Computational mutation rounds on an antibody Fv against MftB from Devosia

A phenylalanine at the end of a helix, just before the chain turns into a loop of glycine, leucine and aspartate, was the most distinctive residue of the site studied here. It belongs to the target, the mycofactocin system protein MftB from Devosia, which takes part in making the redox cofactor mycofactocin. The binder was an antibody Fv, with a heavy chain variable domain (VH) and a light chain variable domain (VL). Every structure and every binding outcome below was computed; none was measured. Residues are numbered sequentially along each chain.

Target sequence: MTEIAPDTKFSSVDGIEVNRVPDGAMVYQNERERVHFLNPTALIVFELCGLNKTAGEIEAFIADAFGLDVAPTEAVKDCLASLLDEGLVVCAPSSAAP

Starting design: VH: QVQLVQSGAEVKKPGSSVKVSCKASGGTFSNYFVSWVRQAPGQGLEWMGWIRPSSGKTNYAQKFQGRVIITADESSNTAYMELNSLKSEDTAVYYCAKHEVIGPDSPGDLPRQTIGIWGQGTMVTVSS VL: DIVLTQTPLSLPVSLGDQASISCRSSQSHGPLDALTDVHWYLQKPGQSPKLLIYKTSNRFSGVPDRFSGSGSGTDFTLKISRVEAEDLGVYFCSQQGYNPRFTFGAGTKLELK

Here is the predicted structure of the unmutated complex.
């Protein structure tokens, strides 16, 4: 579970409000009445989850958007794990992809 | 410190093509994007596209899609911009620009890059 | 693509004045539009543009602290607390989107009265 496979697909949770602020976003979970701050990288990762991307697709997007030769796999995985723990995103259950 | 040195001014006829070169000196492009931006006389800046020299990957502004070709030769540390089917409206100074790393500003954030160091510009005049 | 509108287009000043330049971005709706950044460049007469401020408010290396940037949403401002002769030229705001793609404002010419 803590090791996220490249083909693991993500989705964002319903009922999340996103408000841009300097250097990121404030994200409000209506059902939990909780507020989170996402830095710019975390915000990009969260938004890509909302587009139902896989971990590998997110890593590739970040590499391109930031002009990196090597995808920042560990940073992205850590970010996805945090978003999962906070209940902001979910993995597709029992799916073959991931 | 890296400096970008561009090829000299050119005078072209409508319908022809131009290829401007941009050589890095005092360093390399490394893994950073190289953008091309133009400025018509007395007007603002217009981003044309970029290349990542290490992979050859490009991204073009919609306005120039189909007319611009951006390439790089890592062995000569040189990027090129070719603009085809020239019109008088293409008269401008053409800049190459190497992207620079900016930030990260926060712990745990990834470094970004944006358009940073610019070449001296190349005047391209298109006239009958 | 996002449109950047700068005001004023010309800003006459005396040396030592405070100057303020505005940049307004068009709004577009989509998940990735929230990932755009605004930057500021200065083009001195006869020179290439140079990066001043990145990501709204961060001064690039070597930029004097008399330059400051602020803004949120669609409205962004560059301020110069005390204009010096070396600050004259054309200021451009720029917006960087994903993949990254770029647009520039039309420019604001900072010039002596």
């Amino acid at each position: 579970m803590t090791e996220i496979a490249p083909d693991t697909k993500f989705s964002s949770v319903d009922g999340i409000e996103v408000n841009r602020v300097p250097d990121g976003a404030m994200v409000y979970q209506n059902e939990r009445e909780r507020v989170h701050f996402l830095n710019p990288t975390a915000l990009i990762v969260f938004e890509l989850c909302g587009l139902n991307k896989t971990a590998g697709e997110i890593e590739a997007f970040i590499a391109d958007a930031f002009g990196l030769d090597v995808a920042p796999t560990e940073a992205v995985k850590d970010c996805l794990a945090s978003l999962l723990d906070e209940g902001l995103v979910v993995c597709a259950p029992s799916s073959a992809a991931p | 410190q890296v400096q970008l040195v561009q090829s000299g001014a050119e005078v072209k006829k409508p319908g022809s093509s131009v290829k401007v070169s941009c050589k890095a000196s005092g360093g390399t492009f490394s893994n950073y994007f190289v953008s091309w931006v133009r400025q018509a006389p007395g007007q603002g800046l217009e981003w044309m596209g970029w290349i990542r020299p290490s992979s050859g990957k490009t991204n073009y502004a919609q306005k120039f899609q189909g007319r611009v070709i951006i390439t790089a030769d890592e062995s000569s540390n040189t990027a090129y911009m070719e603009l085809n089917s020239l019109k008088s409206e293409d008269t401008a100074v053409y800049y190459c620009a190497k992207h620079e790393v900016i930030g990260p500003d926060s712990p745990g954030d990834l470094p970004r890059q944006t358009i940073g160091i610019w070449g001296q510009g190349t005047m391209v005049t298109v006239s009958s | 693509d996002i449109v950047l509108t700068q005001t004023p287009l010309s800003l006459p000043v005396s040396l030592g004045d405070q100057a303020s330049i505005s940049c307004r971005s068009s709004q577009s709706h989509g998940p990735l539009d929230a990932l755009t950044d605004v930057h500021w460049y200065l083009q001195k007469p006869g020179q290439s543009p140079k990066l001043l401020i990145y990501k709204t408010s961060n001064r690039f290396s070597g930029v004097p602290d008399r330059f400051s940037g602020s803004g949120s949403g669609t409205d962004f401002t560059l301020k110069i607390s005390r204009v010096e002769a070396e600050d004259l030229g054309v200021y451009f705001c720029s917006q960087q989107g994903y993949n990254p793609r770029f647009t520039f404002g039309a420019g604001t010419k900072l010039e002596l009265k």

The phenylalanine is Phe66, and the loop after it holds Gly67, Leu68 and Asp69. In the starting model, VH Leu110 and Arg112 lay against Phe66, VH Arg52 formed a salt bridge with Asp69, and VH Asp109 hydrogen-bonded to Thr41. The VL covered the neighboring helices, with Leu35 on Ile44 and with Leu32 and Tyr98 on Phe61. Each round below mutated the best design so far.

1. The first mutation was R112S in the third heavy-chain loop (CDR-H3), where VH Arg112 lay against the target's Phe66. When introduced into this binder, R112S was predicted to impair binding to the target, so Arg112 stayed. Ser112 could not be placed reliably at the interface. Serine is short and uncharged, and probably could not replace the long, positive arginine.

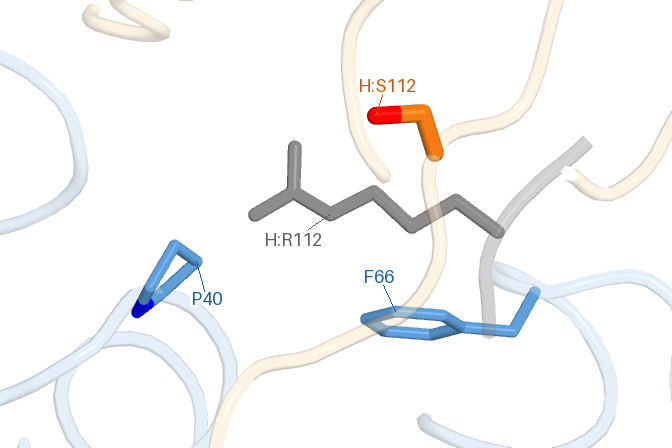
R112S in the VH, laid onto the earlier design's pose, with the old side chain gray, the new one orange and the target's Pro40 and Phe66 blue. Dashes in these pictures mark polar contacts in a single prediction; the discussion ignores those that don't recur across predictions.

2. The next mutation, A34P, was in CDR-L1, where VL Ala34 made only slight contact with the target's Arg20, Leu43 and Glu47. Checked in silico, A34P looked like a binder downgrade, and Ala34 was kept. The model gave no dependable position for Pro34. Proline is bulkier than alanine, which may have been too much for this spot.

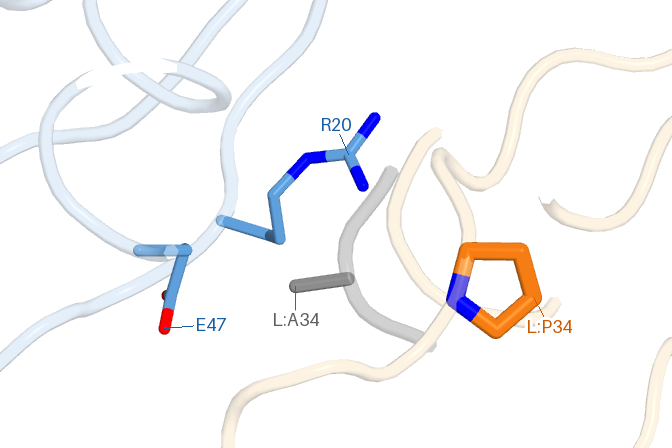
A34P in the VL, laid onto the earlier design's pose, with the target's Arg20 and Glu47.

3. Y98L altered CDR-L3, where the ring of VL Tyr98 rested on the target's Phe61. Should Y98L be made, recognition of the target was expected to continue unaltered, and the best design so far kept its tyrosine. Leu98 settled on Ile44 instead. One hydrophobic contact had apparently been traded for another.

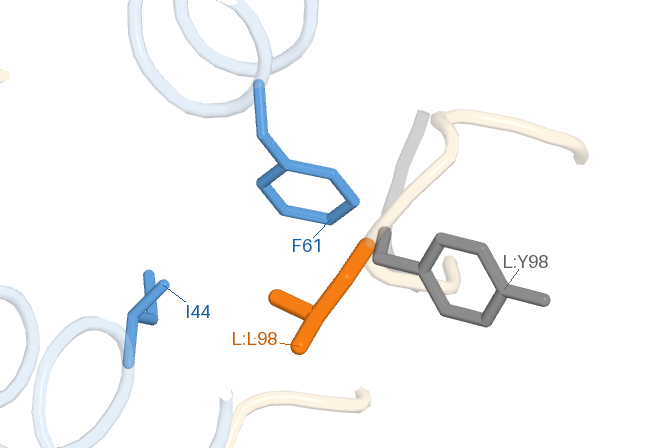
Y98L in the VL, with the target's Ile44 and Phe61.

4. R52G + P111H changed two VH loops. Arg52, in CDR-H2, touched Gly67 and held a salt bridge with the target's Asp69, while Pro111, in CDR-H3, only grazed Phe66. The pair was expected to weaken binding and was not adopted. Neither new residue had a trustworthy placement. Glycine cannot form the salt bridge, a likely part of the loss, but the two mutations were not separated.

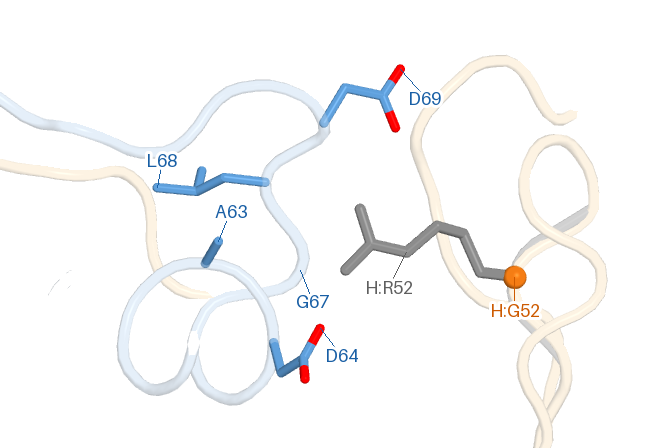
R52G in the VH, laid onto the earlier design's pose, with the target's Ala63, Asp64, Gly67, Leu68 and Asp69.

5. Q113E was made near the end of CDR-H3, where the side chain of VH Gln113 hydrogen-bonded to the backbone of the target's Gly67. When introduced into this binder, Q113E was predicted to improve binding to the target, and it was carried forward. Glu113 itself had no lasting contact, and the salt bridges from VH Arg52 to Asp69 and VH Lys57 to Asp64 disappeared. On the other side, VL Leu32 reached Leu48, and VL Tyr98 hydrogen-bonded to Asp64 and touched Ala65. These contacts do not clearly explain the gain.

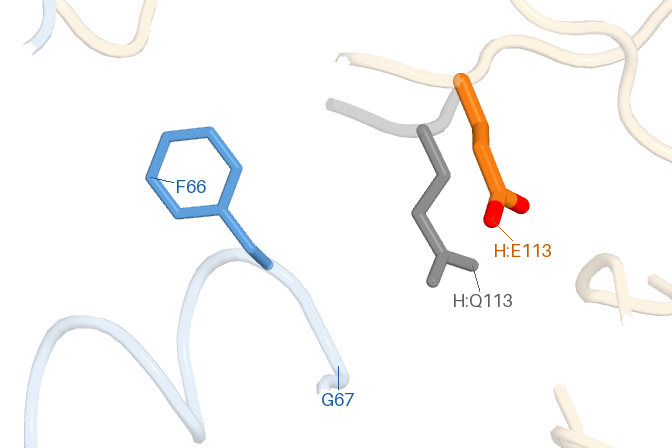
Q113E in the VH, with the target's Phe66 and Gly67.

6. P31I altered CDR-L1, where VL Pro31 now sat close to the target's Glu47 without much contact. Checked in silico, P31I looked like a binder upgrade, and it joined Q113E in the best design so far. Ile31 lay against Leu51. VH Lys57 also gained contact with Gly67, while VL Leu32 let go of Leu48. A larger hydrophobic side chain facing a leucine is the likely benefit.

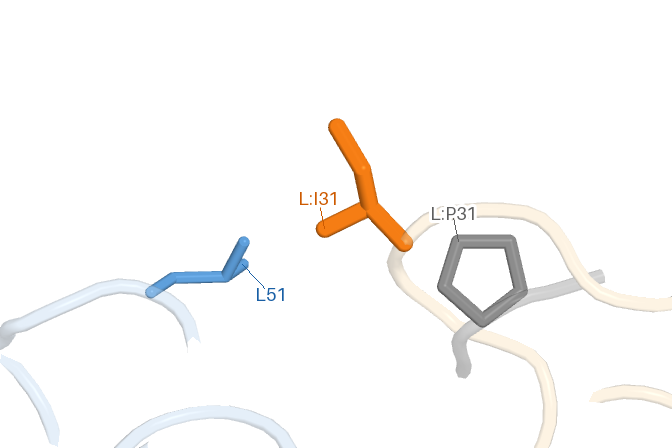
P31I in the VL, with the target's Leu51.

7. S55W + D109T were both in the VH. Ser55, in CDR-H2, was near the target's Gly67 and Asp69, with little contact; Asp109, in CDR-H3, touched Asn39 and Pro40 and hydrogen-bonded to Thr41, including its backbone. Should S55W + D109T be made, recognition of the target was expected to deteriorate badly, so neither was kept. Neither new side chain was placed with confidence. Threonine lacks aspartate's charge and tryptophan is far bulkier than serine, but the round cannot say which mattered.

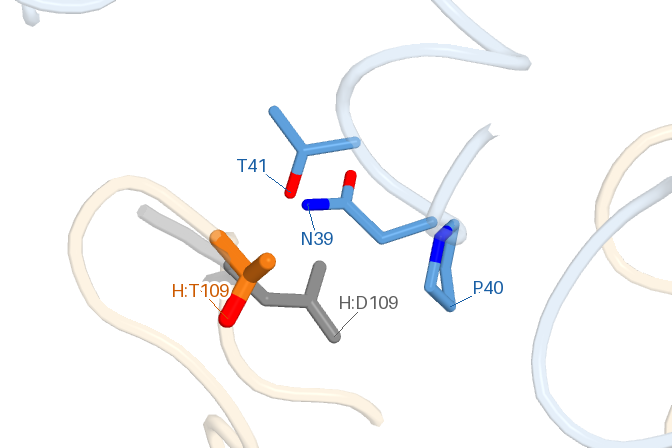
D109T in the VH, with the target's Asn39, Pro40 and Thr41.

8. K55H altered CDR-L2, where VL Lys55 formed a salt bridge with the target's Asp23. K55H was expected to weaken binding, and the lysine remained. His55 held no stable contact with the target. Contacts from VH Lys57 to Gly67, VL Leu35 to Phe66 and VL Tyr98 to Asp64 went too. Histidine is shorter than lysine and mostly uncharged at neutral pH, which probably cost the salt bridge.

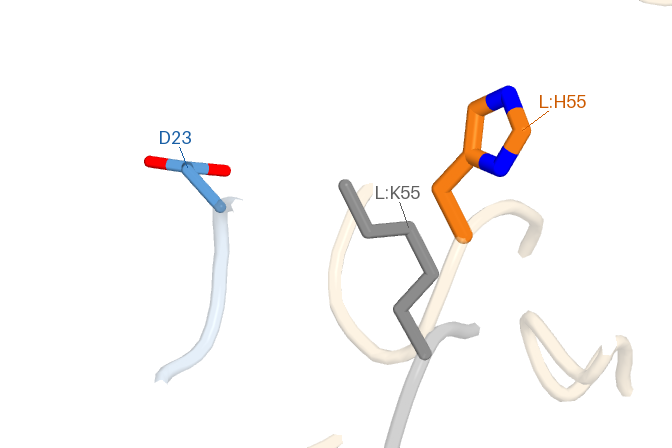
K55H in the VL, with the target's Asp23.

9. R112Y returned to VH Arg112, still lying on the target's Phe66. When introduced into this binder, R112Y was predicted to impair binding to the target severely, and it was dropped. No convincing position emerged for Tyr112. An aromatic ring facing Phe66 was evidently not enough; like serine, tyrosine lacks arginine's positive charge, which may be what counted.

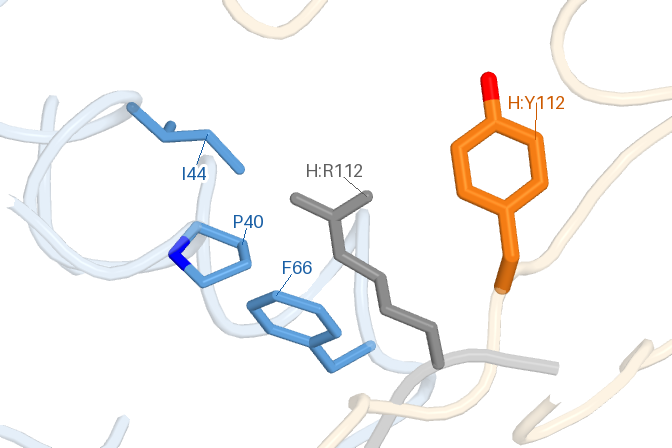
R112Y in the VH, with the target's Pro40, Ile44 and Phe66.

10. G108N + T36M touched both chains. VH Gly108, in CDR-H3, was close to the target's Asn39 and Thr41, and VL Thr36, in CDR-L1, was close to Arg20, both with minimal contact. Checked in silico, G108N + T36M looked like a wash, and neither was carried forward. Asn108 stayed at the margin of Asn39, the backbone of Met36 hydrogen-bonded to Arg20, and VL Leu32 touched Leu48 again. These modest gains brought no predicted advantage.

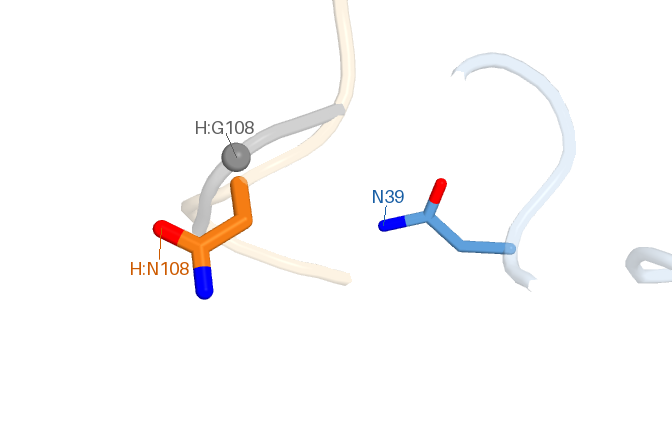
G108N in the VH, with the target's Asn39.

11. L32G removed the side chain of VL Leu32, which covered the target's Phe61 from CDR-L1. Should L32G be made, recognition of the target was expected to deteriorate, and Leu32 stayed. Gly32 had no steady contact, although VL Ile31 now reached Glu47 and Leu48. Those contacts apparently did not make up for the hydrophobic cover lost from Phe61.

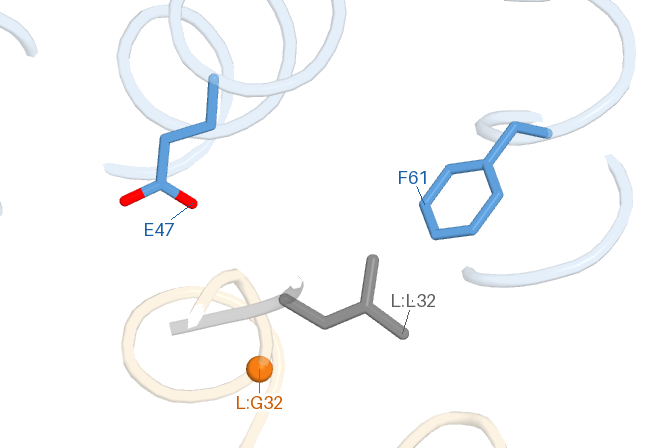
L32G in the VL, with the target's Glu47 and Phe61.

12. R112E placed a negative charge where VH Arg112 met the target's Phe66. R112E was expected to weaken binding greatly, and arginine was retained. Glu112 had no reliable placement. The reversed charge, in a region that includes the target's Asp64 and Asp69, is a plausible reason.

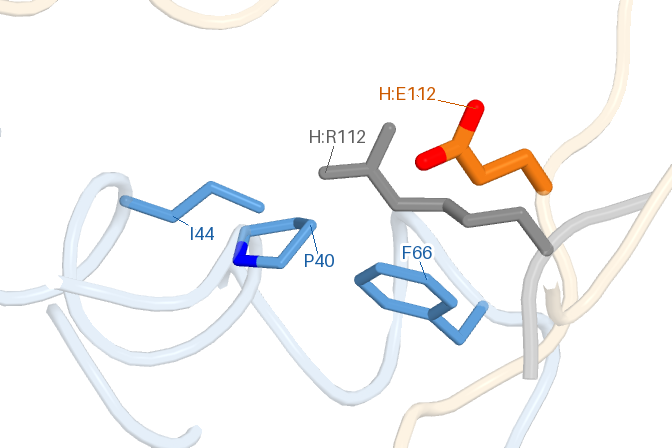
R112E in the VH, with the target's Pro40, Ile44 and Phe66.

13. L110Y changed VH Leu110 in CDR-H3, which touched the target's Thr41 and Phe66 and hydrogen-bonded to Thr41 through its backbone. When introduced into this binder, L110Y was predicted to impair binding to the target by a wide margin, so leucine was kept. The model could not settle Tyr110 against the target. Tyrosine is larger and more polar, and may not have fitted where leucine did.

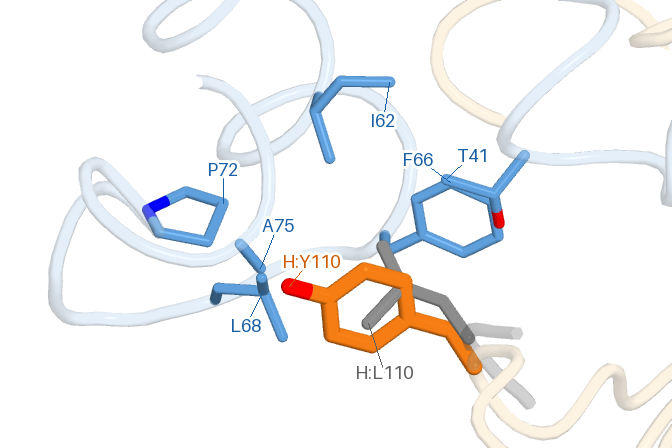
L110Y in the VH, with the target's Thr41, Ile62, Phe66, Leu68, Pro72 and Ala75.

14. S55R + G108D combined two VH positions seen before: Ser55, beside the target's Gly67 and Asp69, and Gly108, beside Asn39 and Thr41. Checked in silico, S55R + G108D looked like a major binder downgrade, and both were set aside. Neither Arg55 nor Asp108 was modelled with any certainty. The added aspartate may have been unwelcome near an acidic surface, but the pair leaves the cause open.

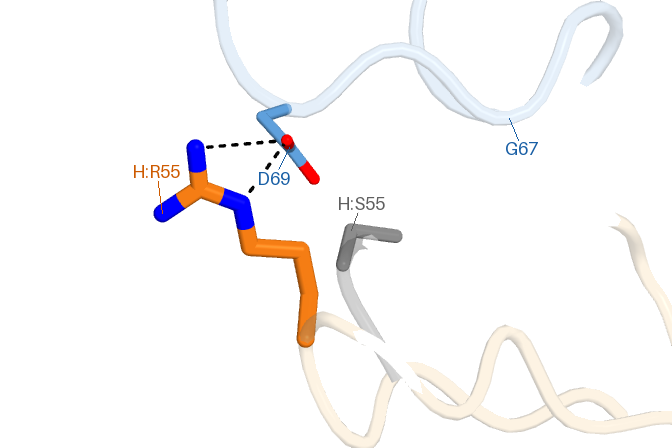
S55R in the VH, with the target's Gly67 and Asp69.

15. S54H + G97M changed VH Ser54, in CDR-H2, and VL Gly97, in CDR-L3, neither of which had a stable contact with the target. Should S54H + G97M be made, recognition of the target was expected to improve greatly, and both joined the best design so far. The new side chains made no steady contact either. Around them, VH Trp50 met Gly67, VH Arg52 regained its salt bridge with Asp69, and the backbone of VH Pro107 hydrogen-bonded to Asn39. In exchange, VH Phe33 left Phe66, and Arg52 gave up hydrogen bonds to the backbones of Phe66 and Gly67. The restored charge pairing may have helped, but the gain cannot be assigned to either mutation.

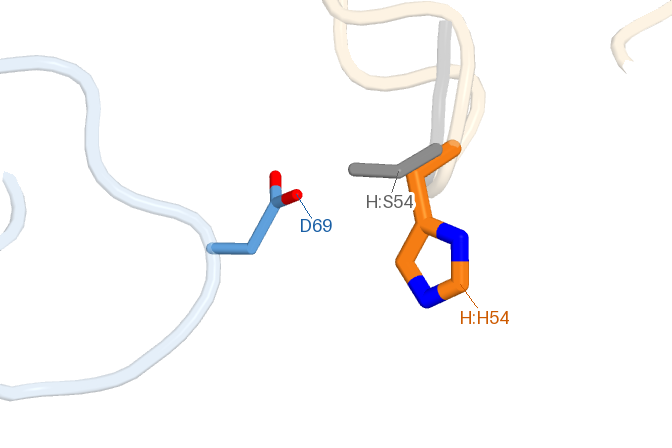
S54H in the VH, with the old binder laid onto the new pose and the target's Asp69.

16. S106F + G108T were both in CDR-H3, where VH Ser106 hydrogen-bonded to the target's Asn39 and Gly108 skirted Asn39 and Thr41. The pair was expected to weaken binding sharply and was rejected. Phe106 found no lasting contact, and VH Asp109 came away from Pro40, although the backbone of Thr108 hydrogen-bonded to Asn39. Phenylalanine's side chain cannot hydrogen-bond as serine's does, a probable contributor, though the two mutations were not tested apart.

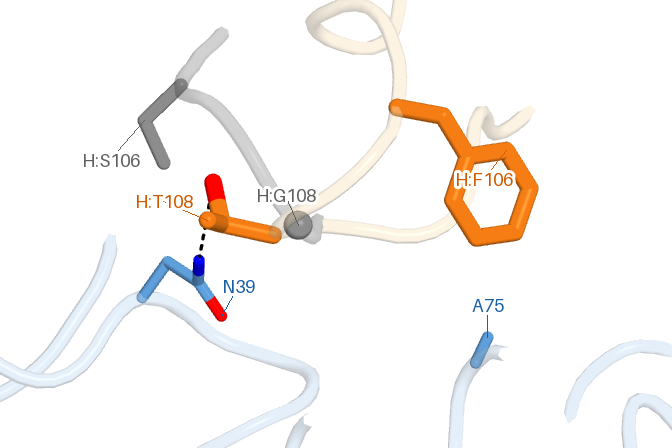
G108T and S106F in the VH, with the target's Asn39 and Ala75.

17. L35F enlarged VL Leu35 in CDR-L1, which lay on the target's Ile44, Ala65 and Phe66. When introduced into this binder, L35F was predicted to impair binding to the target, and leucine remained. Phe35 kept those contacts and added Phe61. However, VH Ser106 lost Asn39, VL Leu32 lost Phe61, and VL Ala34 lost Pro40. The bulkier ring probably disturbed its neighbors.

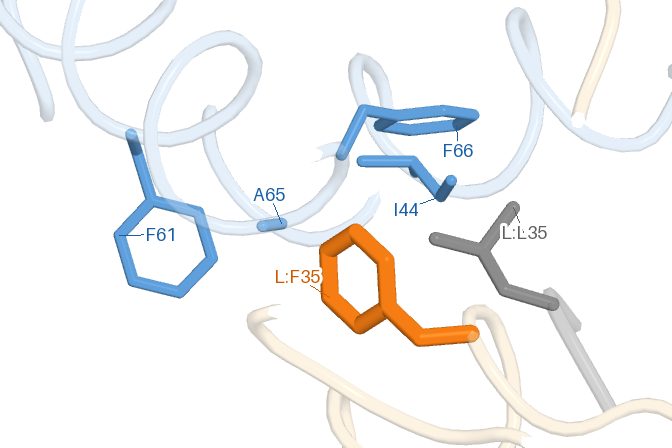
L35F in the VL, with the target's Ile44, Phe61, Ala65 and Phe66.

18. S55R was tried alone at VH Ser55, which now touched the target's Asp69 and hydrogen-bonded to it. Checked in silico, S55R looked like a wash, and serine was retained. Arg55 still lay on Asp69 but showed no hydrogen bond or salt bridge, while VH Lys57 gained contact with Gly67. The losses and gains seem to have balanced. The result also hints that G108D did the damage in round 14, although the background then was different.

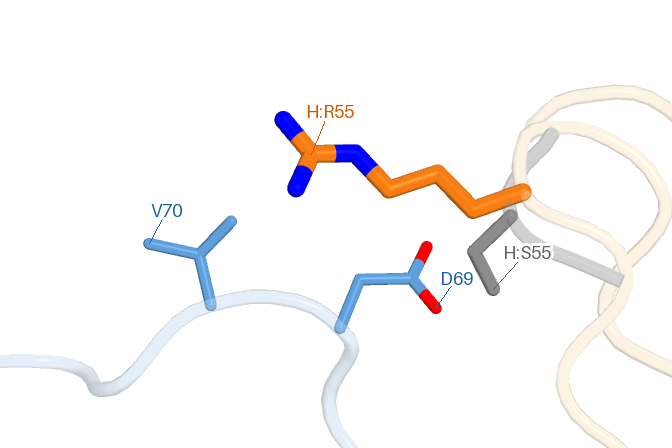
S55R in the VH, with the target's Asp69 and Val70.

The best design overall was the one from round 15, carrying Q113E and S54H in the VH and P31I and G97M in the VL. It was predicted to bind far better than the starting design.

Final design: VH: QVQLVQSGAEVKKPGSSVKVSCKASGGTFSNYFVSWVRQAPGQGLEWMGWIRPHSGKTNYAQKFQGRVIITADESSNTAYMELNSLKSEDTAVYYCAKHEVIGPDSPGDLPRETIGIWGQGTMVTVSS VL: DIVLTQTPLSLPVSLGDQASISCRSSQSHGILDALTDVHWYLQKPGQSPKLLIYKTSNRFSGVPDRFSGSGSGTDFTLKISRVEAEDLGVYFCSQQMYNPRFTFGAGTKLELK

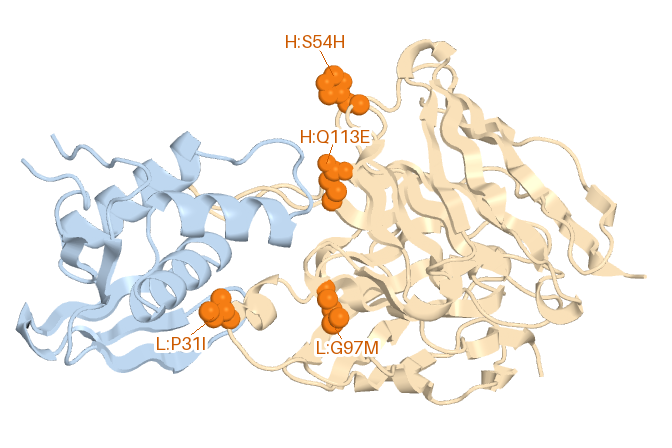
The whole final complex, with the target pale blue, the binder pale orange and the side chains that differ from the start shown as orange spheres.

The predictions favor a binder that covers the Phe66 region with its VH and the hydrophobic helices with its VL. VH position 112 wants arginine: serine, tyrosine and glutamate all lost, and all lack its positive charge. VH 110 wants leucine rather than the larger tyrosine. VH Arg52 suits Asp69, and VH Asp109 suits Thr41, though both were mutated only alongside another residue.

On the VL, hydrophobic side chains of moderate size are favored: isoleucine at 31, and leucine at 32 and 35, where glycine and phenylalanine respectively did worse. Position 34 should stay small, while 98 accepted tyrosine or leucine in the starting background. Lysine at VL 55 is worth keeping, although its salt bridge with Asp23 is not a listed contact in the final model.

What to avoid is loss of positive charge at VH 112, added bulk at VH 110 or VL 35, and, more tentatively, aspartate or threonine at VH 108, since each failed only in a pair. VH 55 tolerated arginine. The gains from Q113E and from S54H + G97M are useful leads, but their contacts do not explain them well enough to make a rule.